Engineer: The target is a Nudix hydrolase domain-containing protein from Bacillales: MKEWFGSAAICINENKEVLMVKGSNSESWAIPSGGIEQGETPEECCIREVKEETGYDIVIEDSLFIKETEIKGYKVKTYYFKVKKTGESAGINDPDNIIVDAGWKSLRDIQNIQHAYLEDLEILEKFLK

The starting nanobody, numbered sequentially along its chain, is: QVQLQESGGGLVQPGGSLRLSCAASGSKLSNYIVGWYRQAPGKQRELVAAITSQGDTDYADSVKGRFTISRDNAKNTVYLQMNSLKPEDTAVYYCTAFNFQTPEEYWGQGTQVTVSS

Backbone model:
Amino acid sequence: MKEWFGSAAICINENKEVLMVKGSNSESWAIPSGGIEQGETPEECCIREVKEETGYDIVIEDSLFIKETEIKGYKVKTYYFKVKKTGESAGINDPDNIIVDAGWKSLRDIQNIQHAYLEDLEILEKFLK
Amino acid sequence: QVQLQESGGGLVQPGGSLRLSCAASGSKLSNYIVGWYRQAPGKQRELVAAITSQGDTDYADSVKGRFTISRDNAKNTVYLQMNSLKPEDTAVYYCTAFNFQTPEEYWGQGTQVTVSS
């Protein structure tokens, strides 16, 4: 089984809201994430994807875990990080034109939106409680 | 929205070669897993080859050593070079694209490949 590696960011603001993004062809929301590029560490990938998808600069606070799932016959391994934003957003600059919206979601919000990865909901609830 | 257009199919003699192209609009393919599937009459659709956004390739056992998948990011196009074609390769070939961030799958309309004397 082929492997795919990515990074994902759990970024929570001072109002206990988590940063999430939405793609152009989906009603579903996900935390910022993307594929690790050649020569890139999981941490570098995380910082780059958050910047591209949301416009925020971040610092890594913690390495949390690696989520392992199977999608389209690939073993998908995603490094999850707890991160902190260091300023205001410079706006979405997604070179792939996949992400069209970014927003802060409260505990109530995440319980009422569609999630691209439903398994993330329980994880995010733990951080927002 | 990604739109995929296949081309390069046709009729070829056994032992011949074809190069299929999958051109995309609406998004850059370099951030997708791009696959070629095929479906022969009366058969289920099967994966032929795939290339990931990270450059890894995968092939069905029946085509290993004969087919090569590649990408040209400047042209936003993925290719399937098919060598040493056999009558068993006769099928409609579909280009697909999938991105793990927004887990949706896109399909082209298909291109017919016929290997016959």

Analyst: All structures and binding outcomes here are computed predictions, not measurements.

Engineer: The first step is T102L/P103N in the binder's CDR3. T102 rests on target I98, and P103 on target A116 and Y117. Do we lose predicted affinity?

Analyst: No, we gain it, and this becomes the incumbent, the design we build on. L102 reaches target G23 and I99 as well as I98, while N103 keeps proline's contacts and hydrogen-bonds to the A116 backbone. Fuller hydrophobic packing, the added bond or both may explain it.

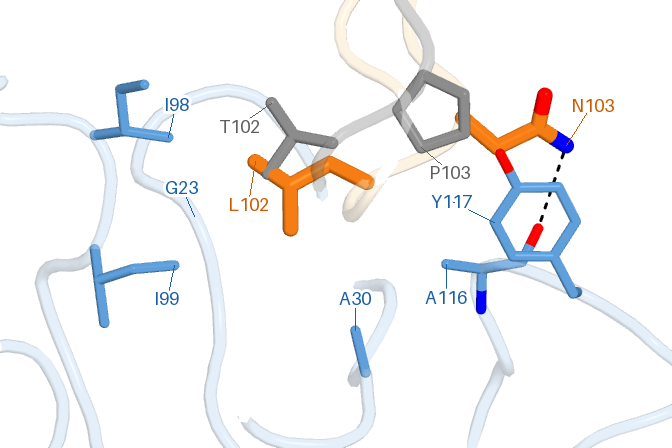
T102L/P103N, with old side chains gray, new ones orange, and target residues including G23, I98, I99 and A116 blue. Each close-up shows one of several predicted models, with close polar atoms joined by dashes; the text counts only contacts that most of the models share.

Engineer: In CDR2, T52 lies against target W4 and Y74, and S53 grazes W4. Is T52V/S53R predicted to bind more strongly, more weakly or the same?

Analyst: More weakly, so the incumbent stays. R53 forms a salt bridge with target D96, but binder positions 52 and 54 lose their packing on W4. The bridge apparently cannot make up for that.

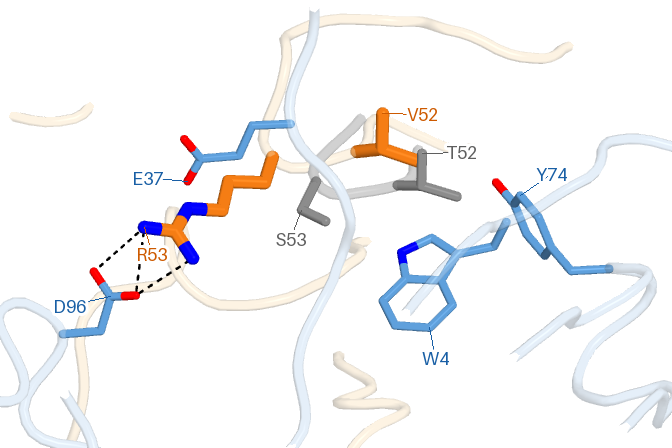
T52V/S53R beside target W4, E37, Y74 and D96.

Engineer: Binder D56 touches target K2. F100 contacts target W4, I71 and V76, and its backbone bonds to Y117. Does D56S/F100V hurt modelled binding?

Analyst: No, it helps, and both changes are kept. S56 only brushes target K2 and E3, while V100 retains W4 and the Y117 bond. Both positions pack less than before, so the contacts don't explain the gain.

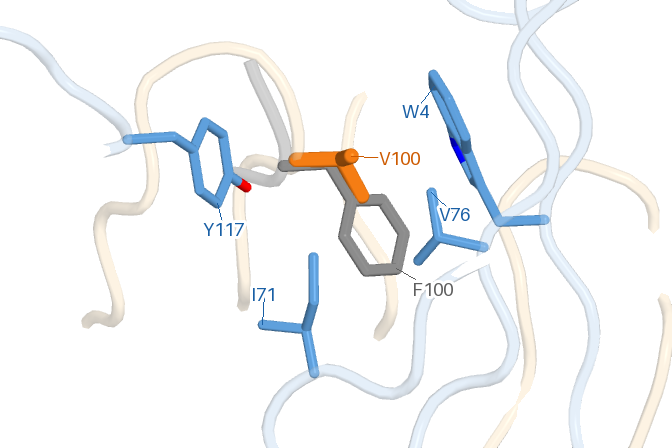
F100V among target W4, I71, V76 and Y117.

Engineer: In CDR3, F98 sits against target I71 and K72, and E105 forms a salt bridge with that lysine. True or false: F98G/E105R strengthens predicted binding.

Analyst: False; it gets much weaker, and we keep the incumbent. Glycine hardly reaches K72, and R105 puts a positive charge beside it. Lost packing and repulsion probably both contribute.

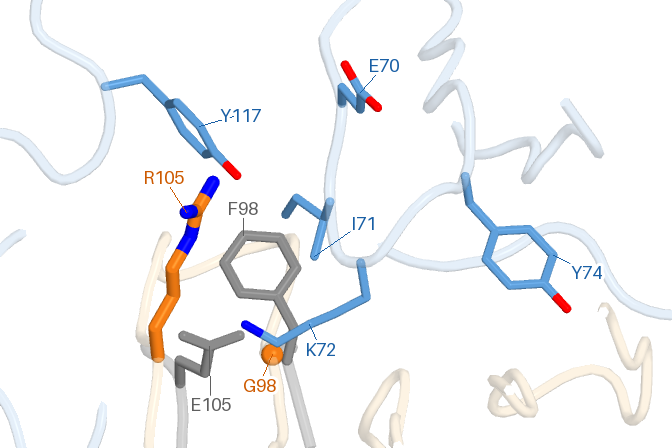
F98G/E105R near target E70, I71 and K72.

Engineer: Binder Q54 leans on target W4 and bonds to the F5 and I36 backbones, while L102 touches target G23 and I99. Tell me whether Q54S/L102P improves expected affinity.

Analyst: No, it drops sharply, and neither change is kept. The binder has no reliable predicted placement, so there are no new contacts to read. Serine may be too short for glutamine's bonds, or proline may distort CDR3.

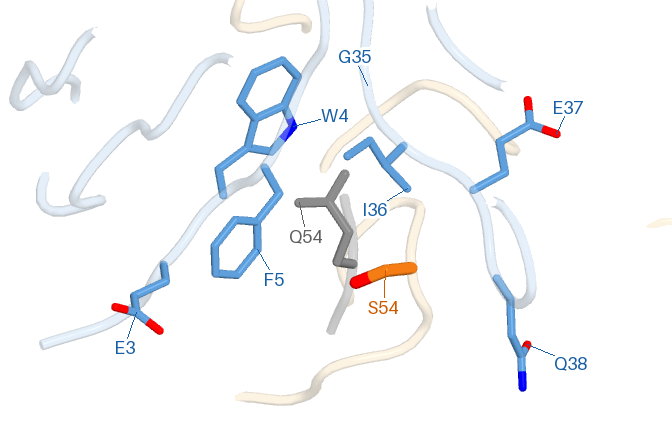
Q54S with target W4, F5 and I36.

Engineer: Next is G35A/Q54R/V100L/N103D. Binder G35 has no steady contact, Q54 meets target W4, F5 and I36, V100 meets W4 and Y117, and N103 meets A116 and Y117. Do we lose predicted affinity?

Analyst: Yes, it falls steeply, so the incumbent stands. Again no trustworthy arrangement emerges. New charges at positions that hydrogen-bonded to the target backbone could be responsible, but no change can be singled out.

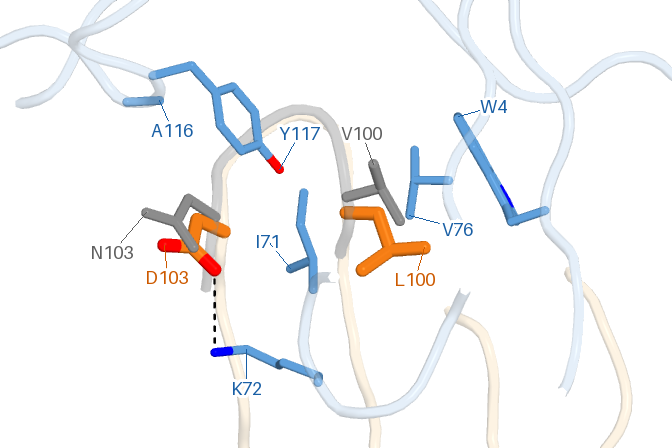
V100L/N103D with target W4, V76, A116 and Y117.

Engineer: In CDR3, N99 skims target I98, L102 touches G23 and I99, N103 bonds to A116, and E104 bonds to S26. How does the prediction class N99G/L102F/N103F/E104K: stronger, weaker or unchanged?

Analyst: Weaker, and it is set aside. F102 spreads across target residues including V21, W29 and I98, F103 meets I71 and Y117, and K104 bonds to the N25 backbone. G99 has no steady partner. The lost A116 bond or a floppier loop may outweigh the extra packing.

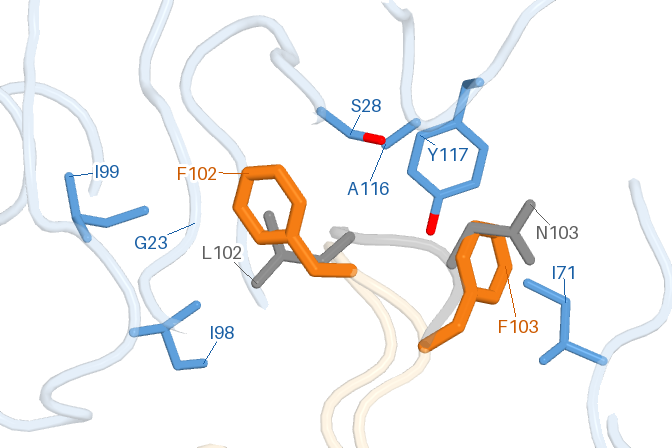
L102F/N103F among target G23, I71, I98, A116 and Y117.

Engineer: Binder S30 has no stable contact, D58 touches target K2, N99 skims I98, and Q101 hydrogen-bonds to target I31, S33 and E53. Does S30W/D58V/N99R/Q101G hurt computed binding?

Analyst: No, it helps, and all four carry forward. R99 forms salt bridges with target E49, E53 and D96, and V58 adds target Y74. G101 makes only glancing contact, and W30 nothing steady. Arginine plausibly suits this acidic cluster, perhaps with glycine making room, but their effects aren't separated.

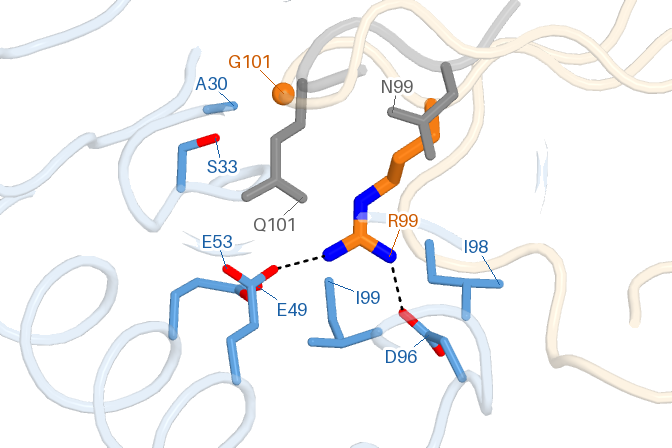
N99R/Q101G near target S33, E49, E53 and D96.

Engineer: Binder T52 still contacts target W4 and Y74, and N103 bonds to the target's A116 backbone. True or false: T52I/N103F strengthens modelled binding.

Analyst: False; it weakens, and the incumbent holds. I52 trades W4 for target K2, while F103 lies on target I71 and Y117. Phenylalanine's side chain cannot supply the A116 bond, a possible cost in both designs containing it. Binder Y37 and L47 also let go of target K72.

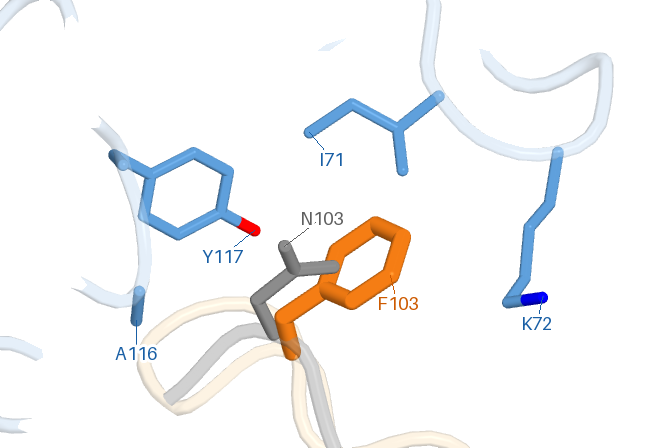
N103F beside target I71, K72, A116 and Y117.

Engineer: G26 in CDR1 lightly touches target D96 and N97, and V100 in CDR3 holds W4 and Y117. Does G26A/V100I improve predicted affinity?

Analyst: No, it is about steady, so neither is adopted. The A26 backbone bonds to N97 and I100 adds target V76, but binder I33 and L47 lose packing. The gains and losses may cancel.

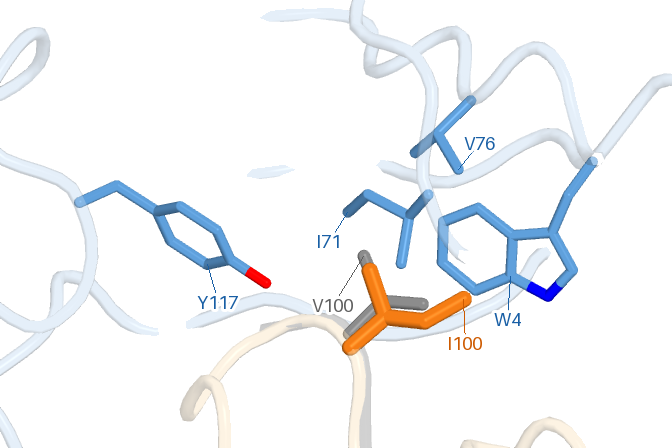
V100I among target W4, I71, V76 and Y117.

Engineer: Binder A50 and T52 both touch target Y74, and T52 also touches W4. G101 grazes target A30, S33 and Y117, while E105 pairs with K72 and bonds to N25. With A50Y/T52K/G101A/E105K, do we lose expected affinity?

Analyst: Yes, a great deal, and the incumbent remains. No dependable binding geometry is predicted. Larger residues may crowd Y74, and K105 could repel K72, as suspected for arginine there.

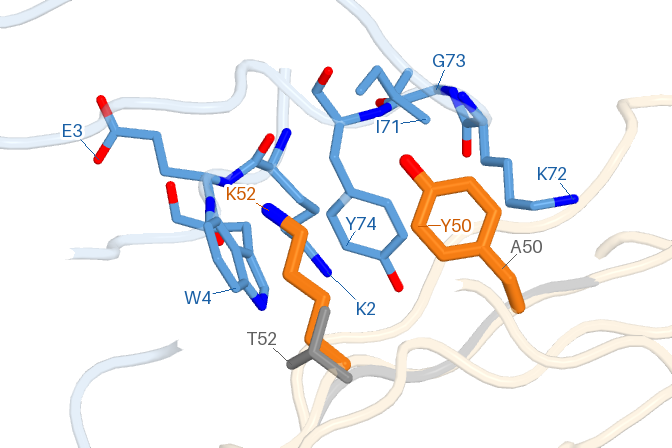
A50Y/T52K laid onto the earlier design's pose, near target K2, W4, K72 and Y74.

Engineer: Y106 in CDR3 hydrogen-bonds to target S24 and rests on N25. Sort Y106L by predicted binding: stronger, weaker or no change.

Analyst: Stronger, making it the incumbent. Leucine keeps N25 and gives up the S24 bond, and binder R99 loses its bridge to target E49. But CDR1 gains: the G26 and W30 backbones bond to target N97 and D96, and N31 meets target G34. The smaller side chain may let that loop settle closer.

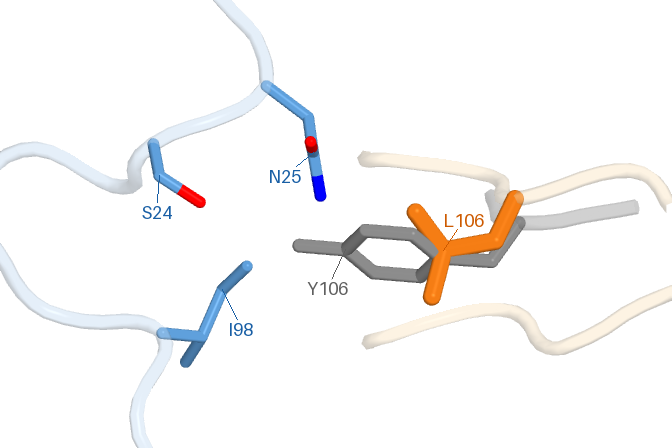
Y106L beside target S24, N25 and I98.

Engineer: Binder Y32 lies against target D96, and T52 against W4 and Y74. Does Y32D/T52A hurt modelled binding?

Analyst: No, it is essentially unchanged, and the incumbent stays. A52 keeps Y74 and bonds to it through the backbone, while binder D32, S53 and Q54 pick up W4. That may offset both position 52 leaving W4 and binder G26 and S27 losing their bonds to target N97 and D96.

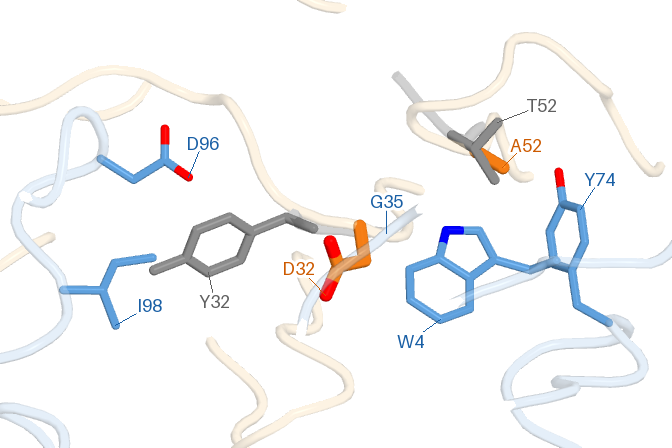
Y32D/T52A near target W4, Y74 and D96.

Engineer: Consider L29F/N31L/I51L/S56T. The binder's L29 backbone bonds to target D96, and N31 bonds to target G35, E49 and D96. I51 brushes target Y74, and the S56 backbone bonds to it. True or false: predicted binding strengthens.

Analyst: False; it becomes far weaker, so none is kept. L51 and T56 make backbone bonds to Y74, but F29 has no steady contact and L31 merely grazes target I98. Dismantling CDR1's polar network is the likeliest cause, since leucine cannot replace asparagine's side-chain bonds, though N31L isn't tested alone.

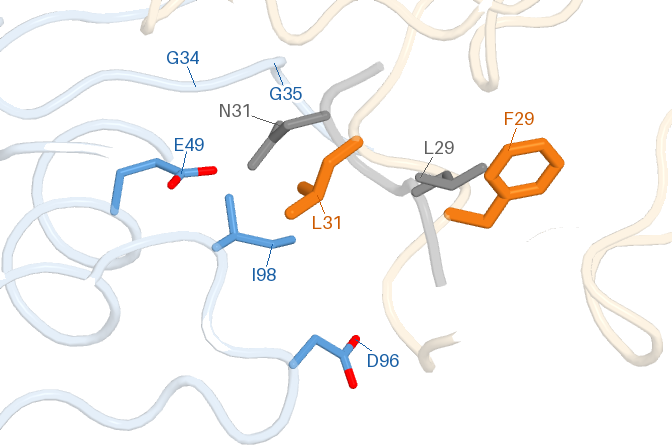
L29F/N31L with target G34, G35, E49, D96 and I98.

Engineer: Binder Y32 touches target D96. E104 contacts target G23, N25 and S26, bonding to the S26 backbone. Tell me whether Y32F/E104T improves computed affinity.

Analyst: Yes, it improves, and both join the incumbent. F32 adds target I98, T104 only skims N25 and S26, and binder R99 gains a bond to the target's S33 backbone. Better hydrophobic contact, or one less negative charge near an acidic site, could account for it.

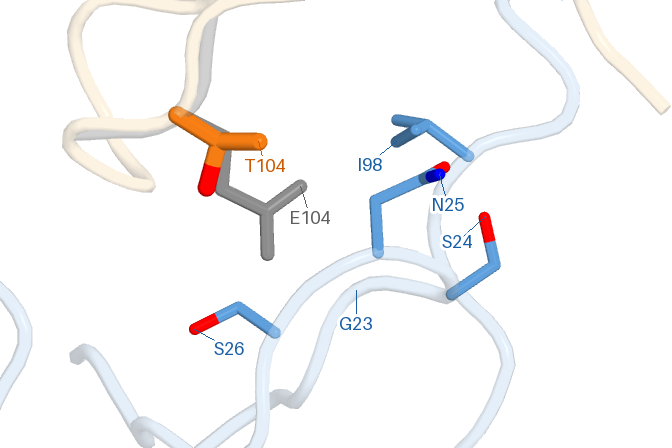
E104T beside target G23, N25 and S26.

Engineer: Binder F98 covers target I71 and K72, and L106 touches N25. If we make F98L/L106Y, do we lose predicted affinity?

Analyst: Yes, it falls, and we retain the incumbent. L98 keeps K72 but loses I71. Y106 bonds to the target's S24 backbone and touches I98, while CDR1 loses contacts with target D96 and G34. Either change might be costly.

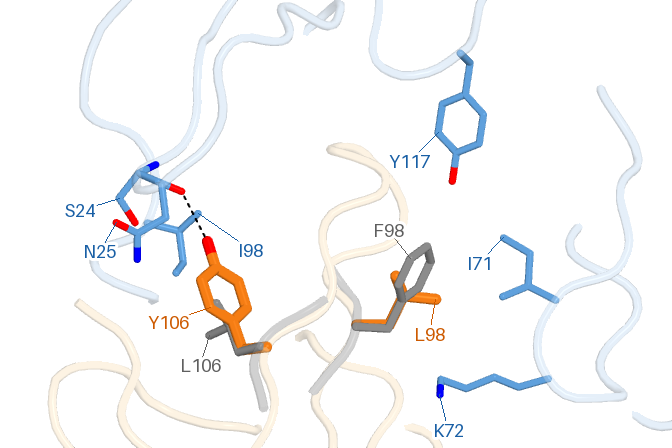
F98L/L106Y near target S24, N25, I71, K72 and I98.

Engineer: Binder F32 touches target D96 and I98, I33 touches K72 and Y74, S56 bonds to Y74, and G101 sits lightly by target S33. Does F32Y/I33P/S56T/G101N hurt predicted binding?

Analyst: Yes, badly, and it is dropped. The binder shifts on the target. N101 bonds to target S33 and E53, Y32 bonds to D96, and P33 meets W4 and Y74, but T56 has no steady contact and CDR1 loses backbone bonds. Asparagine crowding the area that binder R99 occupies, or proline's rigidity, may force the move.

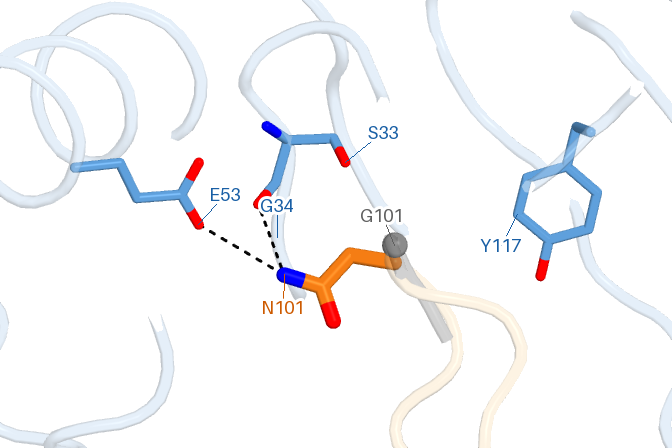
G101N near target S33, G34, E53 and Y117.

Engineer: Take L106Y alone, replacing the leucine against target N25. Is modelled binding stronger, weaker or unchanged?

Analyst: Weaker, so leucine stays. Tyrosine again reaches target S24 and I98, and binder R99 regains target E49. Yet binder L29 and W30 lose their backbone bonds to D96, and N31 leaves G34. This supports the inference that tyrosine here interferes with how CDR1 sits. It also means F98L need not explain the loss with F98L/L106Y.

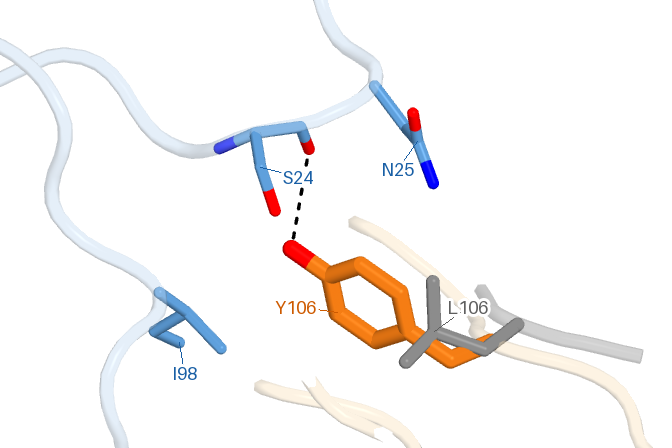
L106Y beside target S24, N25 and I98.

Engineer: Which design is best overall, and how does it compare with the start?

Analyst: The incumbent, carrying S30W/Y32F/D56S/D58V/N99R/F100V/Q101G/T102L/P103N/E104T/Y106L. It is predicted to bind far better than the start, with a confidently modelled interface. Its sequence is: QVQLQESGGGLVQPGGSLRLSCAASGSKLWNFIVGWYRQAPGKQRELVAAITSQGSTVYADSVKGRFTISRDNAKNTVYLQMNSLKPEDTAVYYCTAFRVGLNTELWGQGTQVTVSS

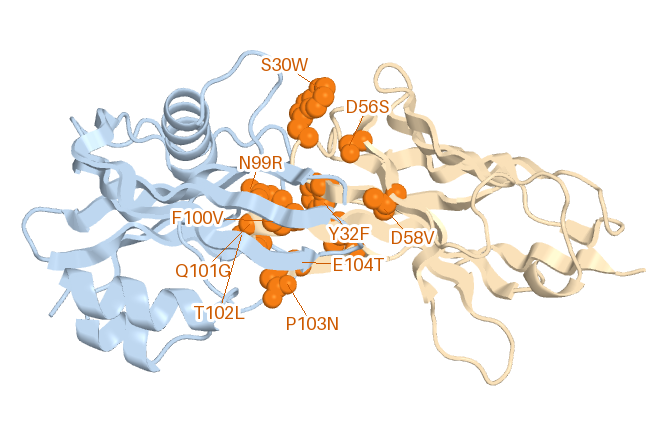
The final complex, with the target pale blue, the binder pale orange, and side chains that differ from the start as orange spheres.

Engineer: What does this target want from a binder?

Analyst: The predictions favor a CDR1 hydrogen-bonded to target D96 and N97, with polar N31 also reaching target G35 and E49. They favor complementary charges, with binder R99 by target E53 and binder E105 by K72. Hydrophobic binder residues supply packing: F32 and L102 on target I98, F98 on I71 and K72, valine or isoleucine at 100 on W4, and V58 on Y74. Binder positions 52 and 101 stay small, and N103 bonds to the target's A116 backbone.

The clearest single preference is leucine over tyrosine at binder 106. The warnings come from combined changes and are less certain: the predictions favor avoiding positive charge at 105, bulky residues at 50 and 52, glycine at 98, proline at 33 or 102, and nonpolar replacements for N31 or N103.